Tuning a nanobody against a PA14 domain-containing protein

A lone phenylalanine stands out in this site on a PA14 domain-containing protein from Hyphomicrobiales. It sits on a strand, on a surface otherwise rich in charged and polar side chains. The binder is a 122-residue nanobody. All structures and binding effects here are computed rather than measured, so they may be mistaken.

Target sequence: MHRRHAIIALCTLLAAPLSAAAQTPIAGLKPADPQPTADKLAAGLAVNYHFDFTTNISKLNENGKTVGAPITHLEWDMGSGKVLTSDKDDGVQAHIFGFIRFPAPGTYVFEVNSNDGVRLEIGGKKIWEDGDVHADRLSPAIPVAVPSAGLYPIKILYFERKNTATLEVFWALPGGKRSSIPADAIVHLKR

Starting nanobody: EVQLQASGGGFVQPGGSLRLSCAASGSIYSVLQVGWFRQAPGKEREFVSAIRTGRSGRSYYADSVKGRFTISRDNSKNTVYLQMNSLRAEDTATYYCAPADISTLEAEGDYWGQGTQVTVSS

This is the structural model for those sequences.
């Protein structure tokens, strides 16, 4: 009786650490070189829109000709309303780009929630892709090795087909807990 | 790891109201979504309501409580609230708060605390 419960509990506890530490950090991120100076930068990420329906991120038109207002935060729970800074409810393809500022080197942990499809790239590396049509879907925790403080290129490809739309990107600083990415961490070259 | 603690239960007559509190031991934002769950004697634990802690504050309700219960939050106090109106005998249960999975609304982790008793009787 007593030993069976202890054995079962111990086996369960031993299994939990393996699932928690399964991911090797994504490495090889390249910072912007040269680092953009503050006088060249504006707040938020730039965005170009293409207005048409797609069902997969691989078919997204990255060369959309409509320049949108900057993306000033990365927590967009949009319901069935307008998608991001566009004036459209449906059939939106977004190429979001600029720089993300890491305040320190170390292992950051990213999480991405999307509806519909998304691809996140930082420093030339794909961090996450969930590129088909789906409802709100949160990525696993994604460890990312940041070699130095400073600005790194960031690209977010995102599409919404119909109905509700969500795009949320969270990080945890090295040794920290999930938090918002602060507004001053995202910038773009003045257009 | 942030711990969530439910409080504010009590005895109330049918048609009455109670407000429950769920206090976090640290920043509530480190928990993406907070859920309320309840367990009545002889029944399995069931989902009641959930709220996102981030920018949107989107909320969810079980069908049995829609229109009667309202979930809210005060991130500056690291606290989530459940306002329970038009209470019925069937709402009698121990109420718990816990992190809730963003997709399934199921409670995450094994830590539940002691919960808070709500008893609705004439």
């Amino acid at each position: 009786m007593h030993r069976r419960h202890a054995i079962i509990a111990l086996c369960t506890l031993l299994a939990a650490p393996l699932s928690a530490a399964a991911q090797t950090p994504i490495a090889g991120l390249k910072p912007a070189d040269p680092q953009p100076t503050a006088d060249k930068l504006a707040a938020g990420l730039a965005v170009n829109y293409h207005f048409d329906f797609t069902t997969n991120i691989s078919k997204l038109n990255e060369n959309g000709k409509t320049v949108g207002a900057p993306i000033t935060h990365l927590e967009w729970d949009m319901g069935s309303g307008k998608v991001l800074t566009s004036d459209k409810d449906d059939g939106v393809q977004a190429h979001i780009f600029g720089f993300i500022r890491f305040p320190a080197p170390g292992t950051y942990v990213f999480e991405v929630n999307s509806n519909d499809g998304v691809r996140l790239e930082i420093g030339g590396k794909k961090i996450w892709e969930d590129g088909d049509v789906h409802a709100d879907r949160l990525s696993p925790a994604i460890p990312v090795a940041v070699p130095s403080a400073g600005l790194y290129p960031i690209k977010i490809l995102y599409f919404e087909r119909k109905n509700t739309a969500t795009l949320e990107v969270f990080w945890a600083l090295p040794g920290g807990k999930r938090s918002s990415i602060p507004a001053d961490a995202i910038v773009h070259l003045k257009r | 790891e942030v711990q969530l603690q439910a409080s504010g239960g009590g005895f109330v007559q049918p048609g009455g109201s109670l407000r429950l509190s769920c206090a976090a031991s640290g920043s509530i934002y480190s928990v993406l979504q907070v859920g309320w769950f309840r367990q009545a004697p002889g029944k399995e634990r069931e989902f009641v309501s959930a709220i996102r802690t981030g920018r949107s504050g989107r909320s969810y309700y079980a069908d049995s409580v829609k229109g009667r219960f309202t979930i809210s939050r005060d991130n500056s106090k690291n606290t989530v609230y459940l306002q329970m109106n038009s209470l019925r005998a069937e709402d009698t249960a121990t109420y718990y708060c816990a992190p809730a999975d963003i997709s399934t609304l199921e409670a995450e982790g094994d830590y539940w605390g002691q919960g808070t008793q709500v008893t609705v009787s004439s």

Numbering runs sequentially along each chain, not by an antibody scheme. The phenylalanine is target F170, which the binder's CDR1 meets through Y29 and L32. CDR2 faces target H73 and the acidic strand residues E75, D77 and E168, while I102 in CDR3 rests on target N113 and L138. Every change is in the binder, and each mutant is compared with the reference, the best design so far.

L32W with R58N weakens predicted binding. In the reference, L32 packs against target L138, F170 and R178, and R58 in CDR2 forms a salt bridge with target D77. The mutant has no reliable pose. Tryptophan may be too bulky and asparagine gives up the charge, but the two effects cannot be separated.

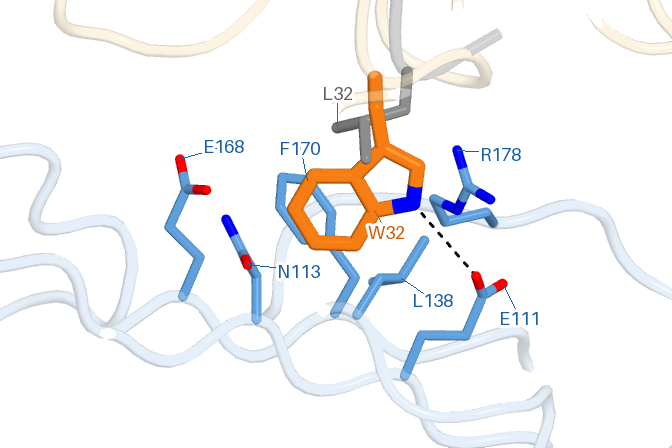
L32W near target L138, F170 and R178, with the old side chain gray, the new one orange and target residues blue. Each close-up shows one of several predicted models, with close polar atoms joined by dashes; the text counts only contacts that most of the models share.

L32I alone is computed to be unfavorable. Isoleucine touches the same target residues, L138, F170 and R178, but the pose shifts. Branching closer to the backbone may fit less well in this particular design, though the contacts don't show why.

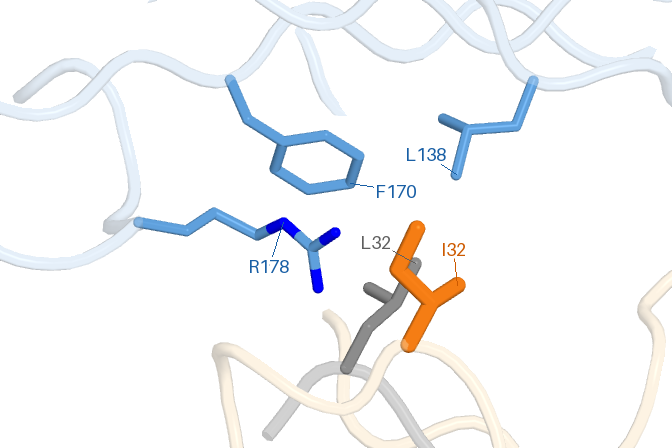
L32I with target L138, F170 and R178.

With R55T, the modelled interface deteriorates sharply. R55 in CDR2 lies along target H73 and E75, hydrogen bonding to H73 and, through the backbone, to E75. No dependable pose remains with threonine, which is probably too short to replace that side chain.

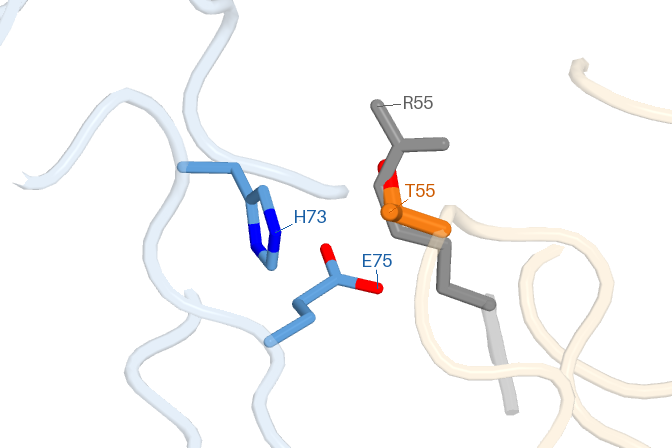
R55T beside target H73 and E75.

R55K makes predicted binding much weaker, again without a trustworthy pose. Lysine keeps the positive charge and much of the length, so charge alone seems insufficient. Arginine's flat guanidinium group, able both to pack and to hydrogen bond, likely matters against target H73.

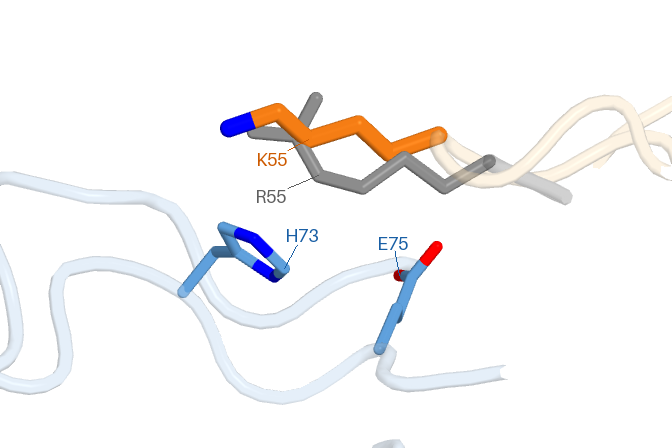
R55K beside target H73 and E75.

The pair S56H and I102H is computed to be strongly unfavorable. S56 in CDR2 hydrogen bonds to target D77, and I102 covers target N113 and L138. With histidines there, the binder has no convincing placement. Either ring could crowd its spot, and the second also puts polar atoms against a leucine.

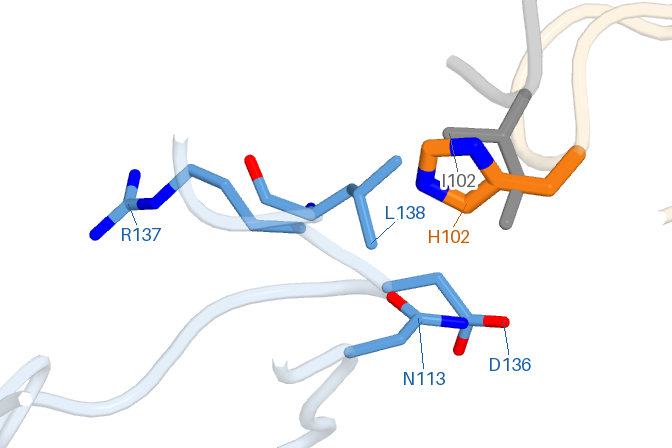
I102H among target N113, D136, R137 and L138.

Combining L32D and S56K leaves predicted binding far weaker, and the pose is uncertain. Aspartate puts a charge where leucine meets the nonpolar target L138 and F170, which is plausibly costly. Lysine might suit target D77 in charge, but is much longer than the serine bonded to it. Either change could be responsible.

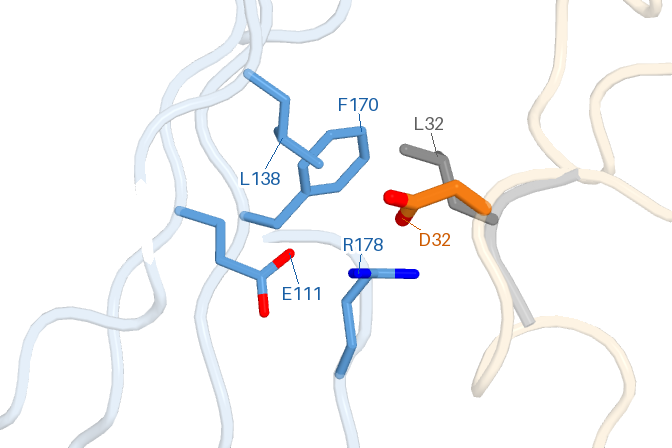
L32D, laid onto the earlier design's pose, near target L138, F170 and R178.

Y29F with S30L leaves the modelled interface about as good as before. Y29 hydrogen bonds to target E75 and S180 and packs against F170, S179 and S180, whereas F29 keeps no lasting contact. Next door in CDR1, S30 only grazes target K177 and R178, while L30 packs on K177 and makes a backbone hydrogen bond to R178. Gain and loss may cancel, or neither may matter much.

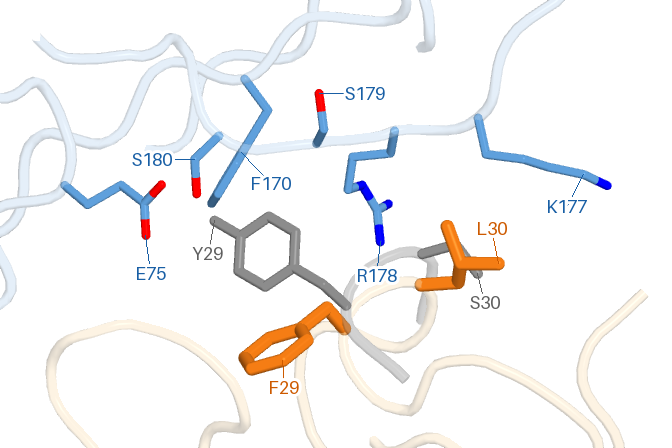
Y29F and S30L with target E75, F170, K177, R178, S179 and S180.

Q33I strengthens predicted binding and becomes the reference. Neither side chain at this CDR1 position holds a contact with the target. The pose shifts, and Y29 even loses its hydrogen bond to target S180. The contacts don't explain the gain, which may come indirectly from how the loop sits.

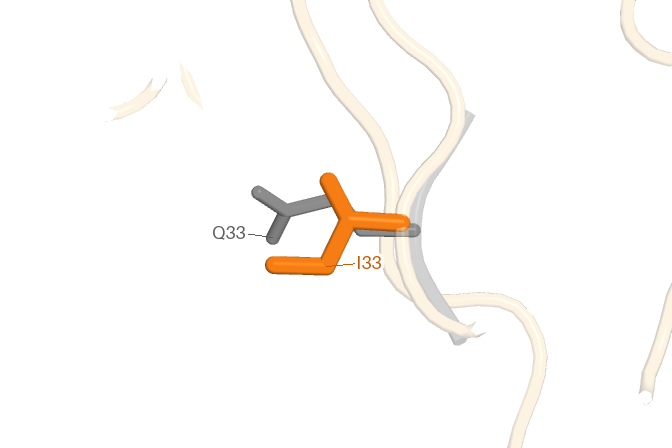
Q33I, with no target residue close enough to draw.

For Y29S plus A107P, predicted binding is essentially unchanged, so the reference stays. Y29 by now only brushes target R178, and serine makes no persistent contact. Neither does alanine or proline at 107 in CDR3. Binder R52 loses its salt bridge to target D77, with no evident net cost. The tyrosine looks dispensable in this pose.

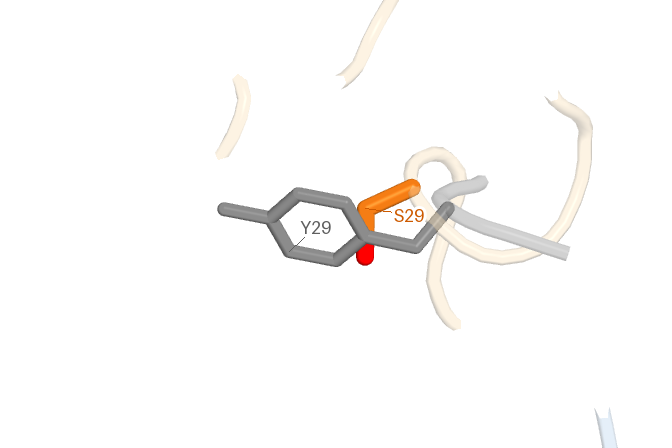
Y29S, with no target residue near enough to show.

With R52K and G109W, the modelled interface improves, and both are carried forward. K52 in CDR2 forms salt bridges with target D77, D136 and E168, just as R52 does in the reference, so either cation suits this acidic cluster. G109 in CDR3 grazes target R3, while W109 has no stable contact. The pose moves and S56 loses its hydrogen bond to target D77. The contacts give no clear reason to credit either change.

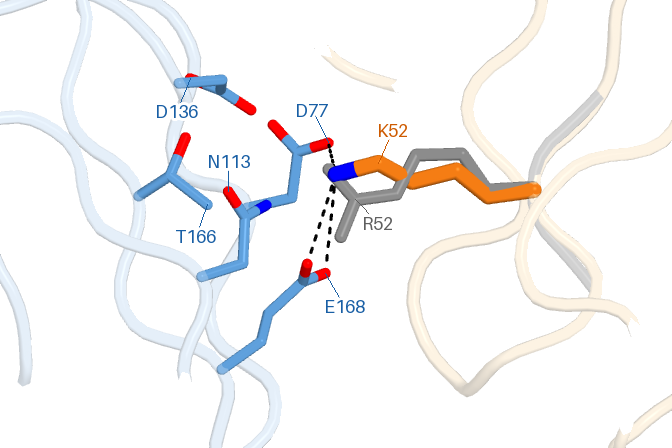
R52K near target D77, D136 and E168, with the old binder laid onto the new pose.

R55L together with Y111R is computed to be unfavorable. Leucine preserves the packing on target H73 and E75 and the backbone bond to E75, but cannot hydrogen bond to H73, and the pose shifts. Position 111 in CDR3 stays out of steady contact either way. The missing bond is the likelier cause, though not an isolated one.

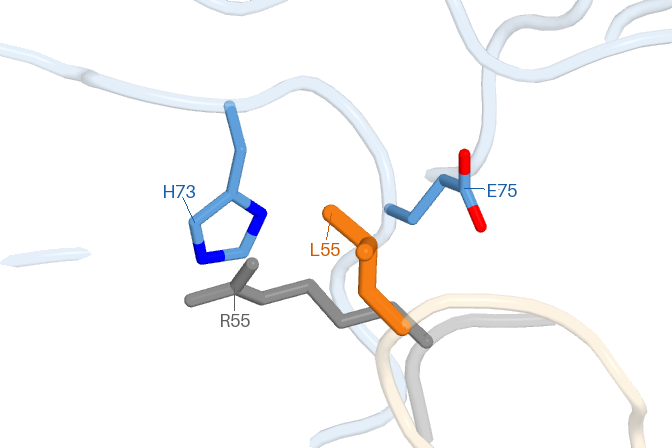
R55L against target H73 and E75.

R55N and E106V give much weaker predicted binding. In a shifted pose, asparagine retains the packing and backbone bond with target E75 but loses H73 altogether. Position 106 in CDR3 makes no regular contact before or after. This fits a need for arginine's reach to H73, although E106V may contribute.

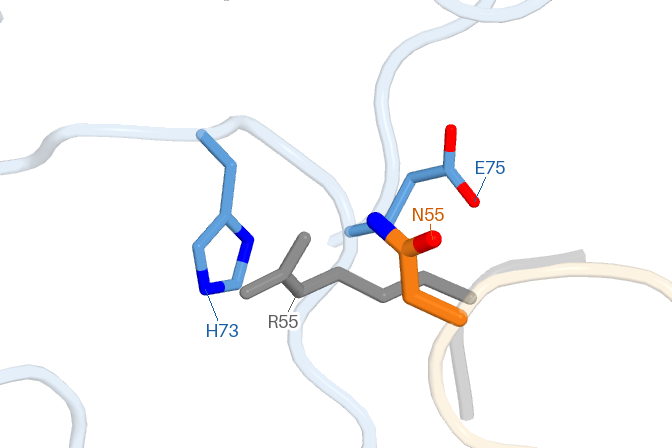
R55N with target H73 and E75.

The modelled interface deteriorates with S30D and D110N. In the reference, S30 packs on target K177 and makes a backbone hydrogen bond to R178. Aspartate keeps both and adds a salt bridge to K177. In CDR3, N110 loses the faint contact of D110 with target A9 and L13, and the pose moves. The contacts don't account for the result, but an added salt bridge evidently guarantees no net gain.

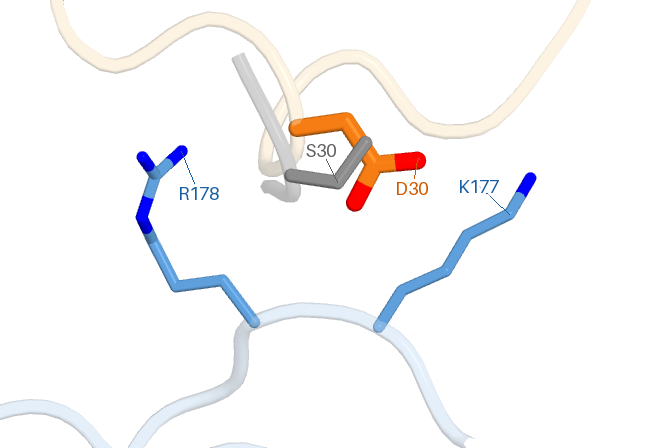
S30D next to target K177 and R178.

I102V makes no appreciable difference to predicted binding and is not kept. In the reference, I102 packs on target N113. Valine, one carbon smaller, rests on target L138 instead as the pose adjusts, apparently an even trade.

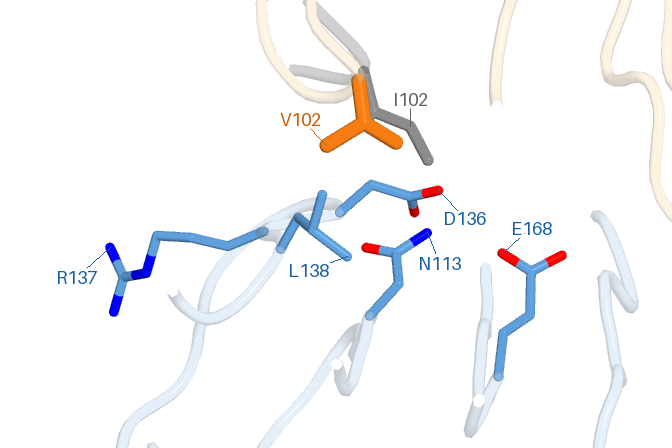
I102V among target N113, D136, R137, L138 and E168.

K52Y with R55S is computed to be highly unfavorable, and no credible pose emerges. Tyrosine removes the charge that pairs with target D77, D136 and E168, while serine is probably too short for target H73. Since other replacements of R55 do comparable damage, the tyrosine's share is unknown.

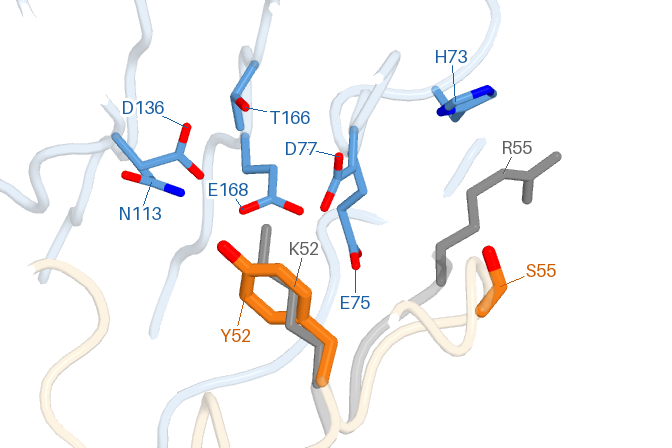
K52Y and R55S, laid onto the earlier design's pose, near target H73, E75, D77, D136 and E168.

L32I combined with I102V makes predicted binding stronger, giving a new reference. I32 keeps leucine's contacts with target L138, F170 and R178, and position 102 moves from target N113 to L138. I102V alone is neutral on this same reference, so L32I appears to help here, despite being unfavorable in the starting design. Both side chains now touch L138 and may fit around it better together, though the changes adopted in between could also matter.

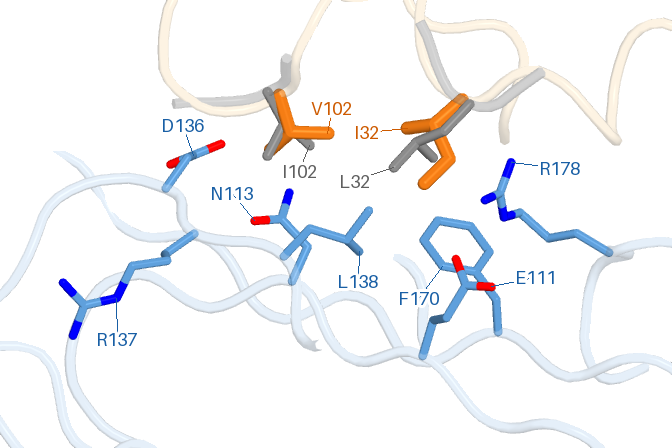
L32I and I102V with target N113, L138, F170 and R178.

This is the best design overall, carrying L32I, Q33I, R52K, I102V and G109W. Its predicted binding is far stronger than at the start, and the interface is modelled with confidence.

Final nanobody: EVQLQASGGGFVQPGGSLRLSCAASGSIYSVIIVGWFRQAPGKEREFVSAIKTGRSGRSYYADSVKGRFTISRDNSKNTVYLQMNSLRAEDTATYYCAPADVSTLEAEWDYWGQGTQVTVSS

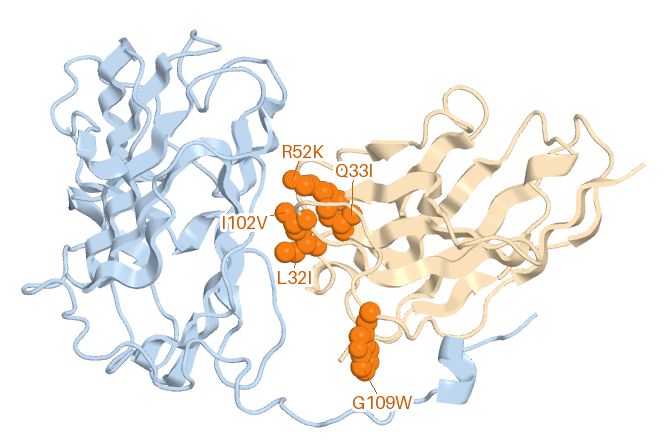
The final complex, with the target pale blue, the binder pale orange and side chains that differ from the start as orange spheres.

For this target, the predictions favor arginine at binder position 55, lying along target H73 and E75; every mutant that replaces it fares worse, even with lysine. They favor a cation at 52, lysine in the best design, facing target D77, D136 and E168. Binder S56 and R58 also sit against D77, though they are only tested alongside other changes.

On the nonpolar patch, the predictions favor modest aliphatic side chains chosen together: I32 against target L138, F170 and R178, and V102 against L138. Hydrogen bonds from binder S30 and S103 to the backbone of target R178 and D136, respectively, complete the interface. Isoleucine at 33 helps without steady contact, while Y29 appears optional. Besides losing R55, the things to avoid, on the less certain evidence of paired changes, are bulk or charge at 32, large side chains at 56 and 102, and removing the positive charge at 52 or 58.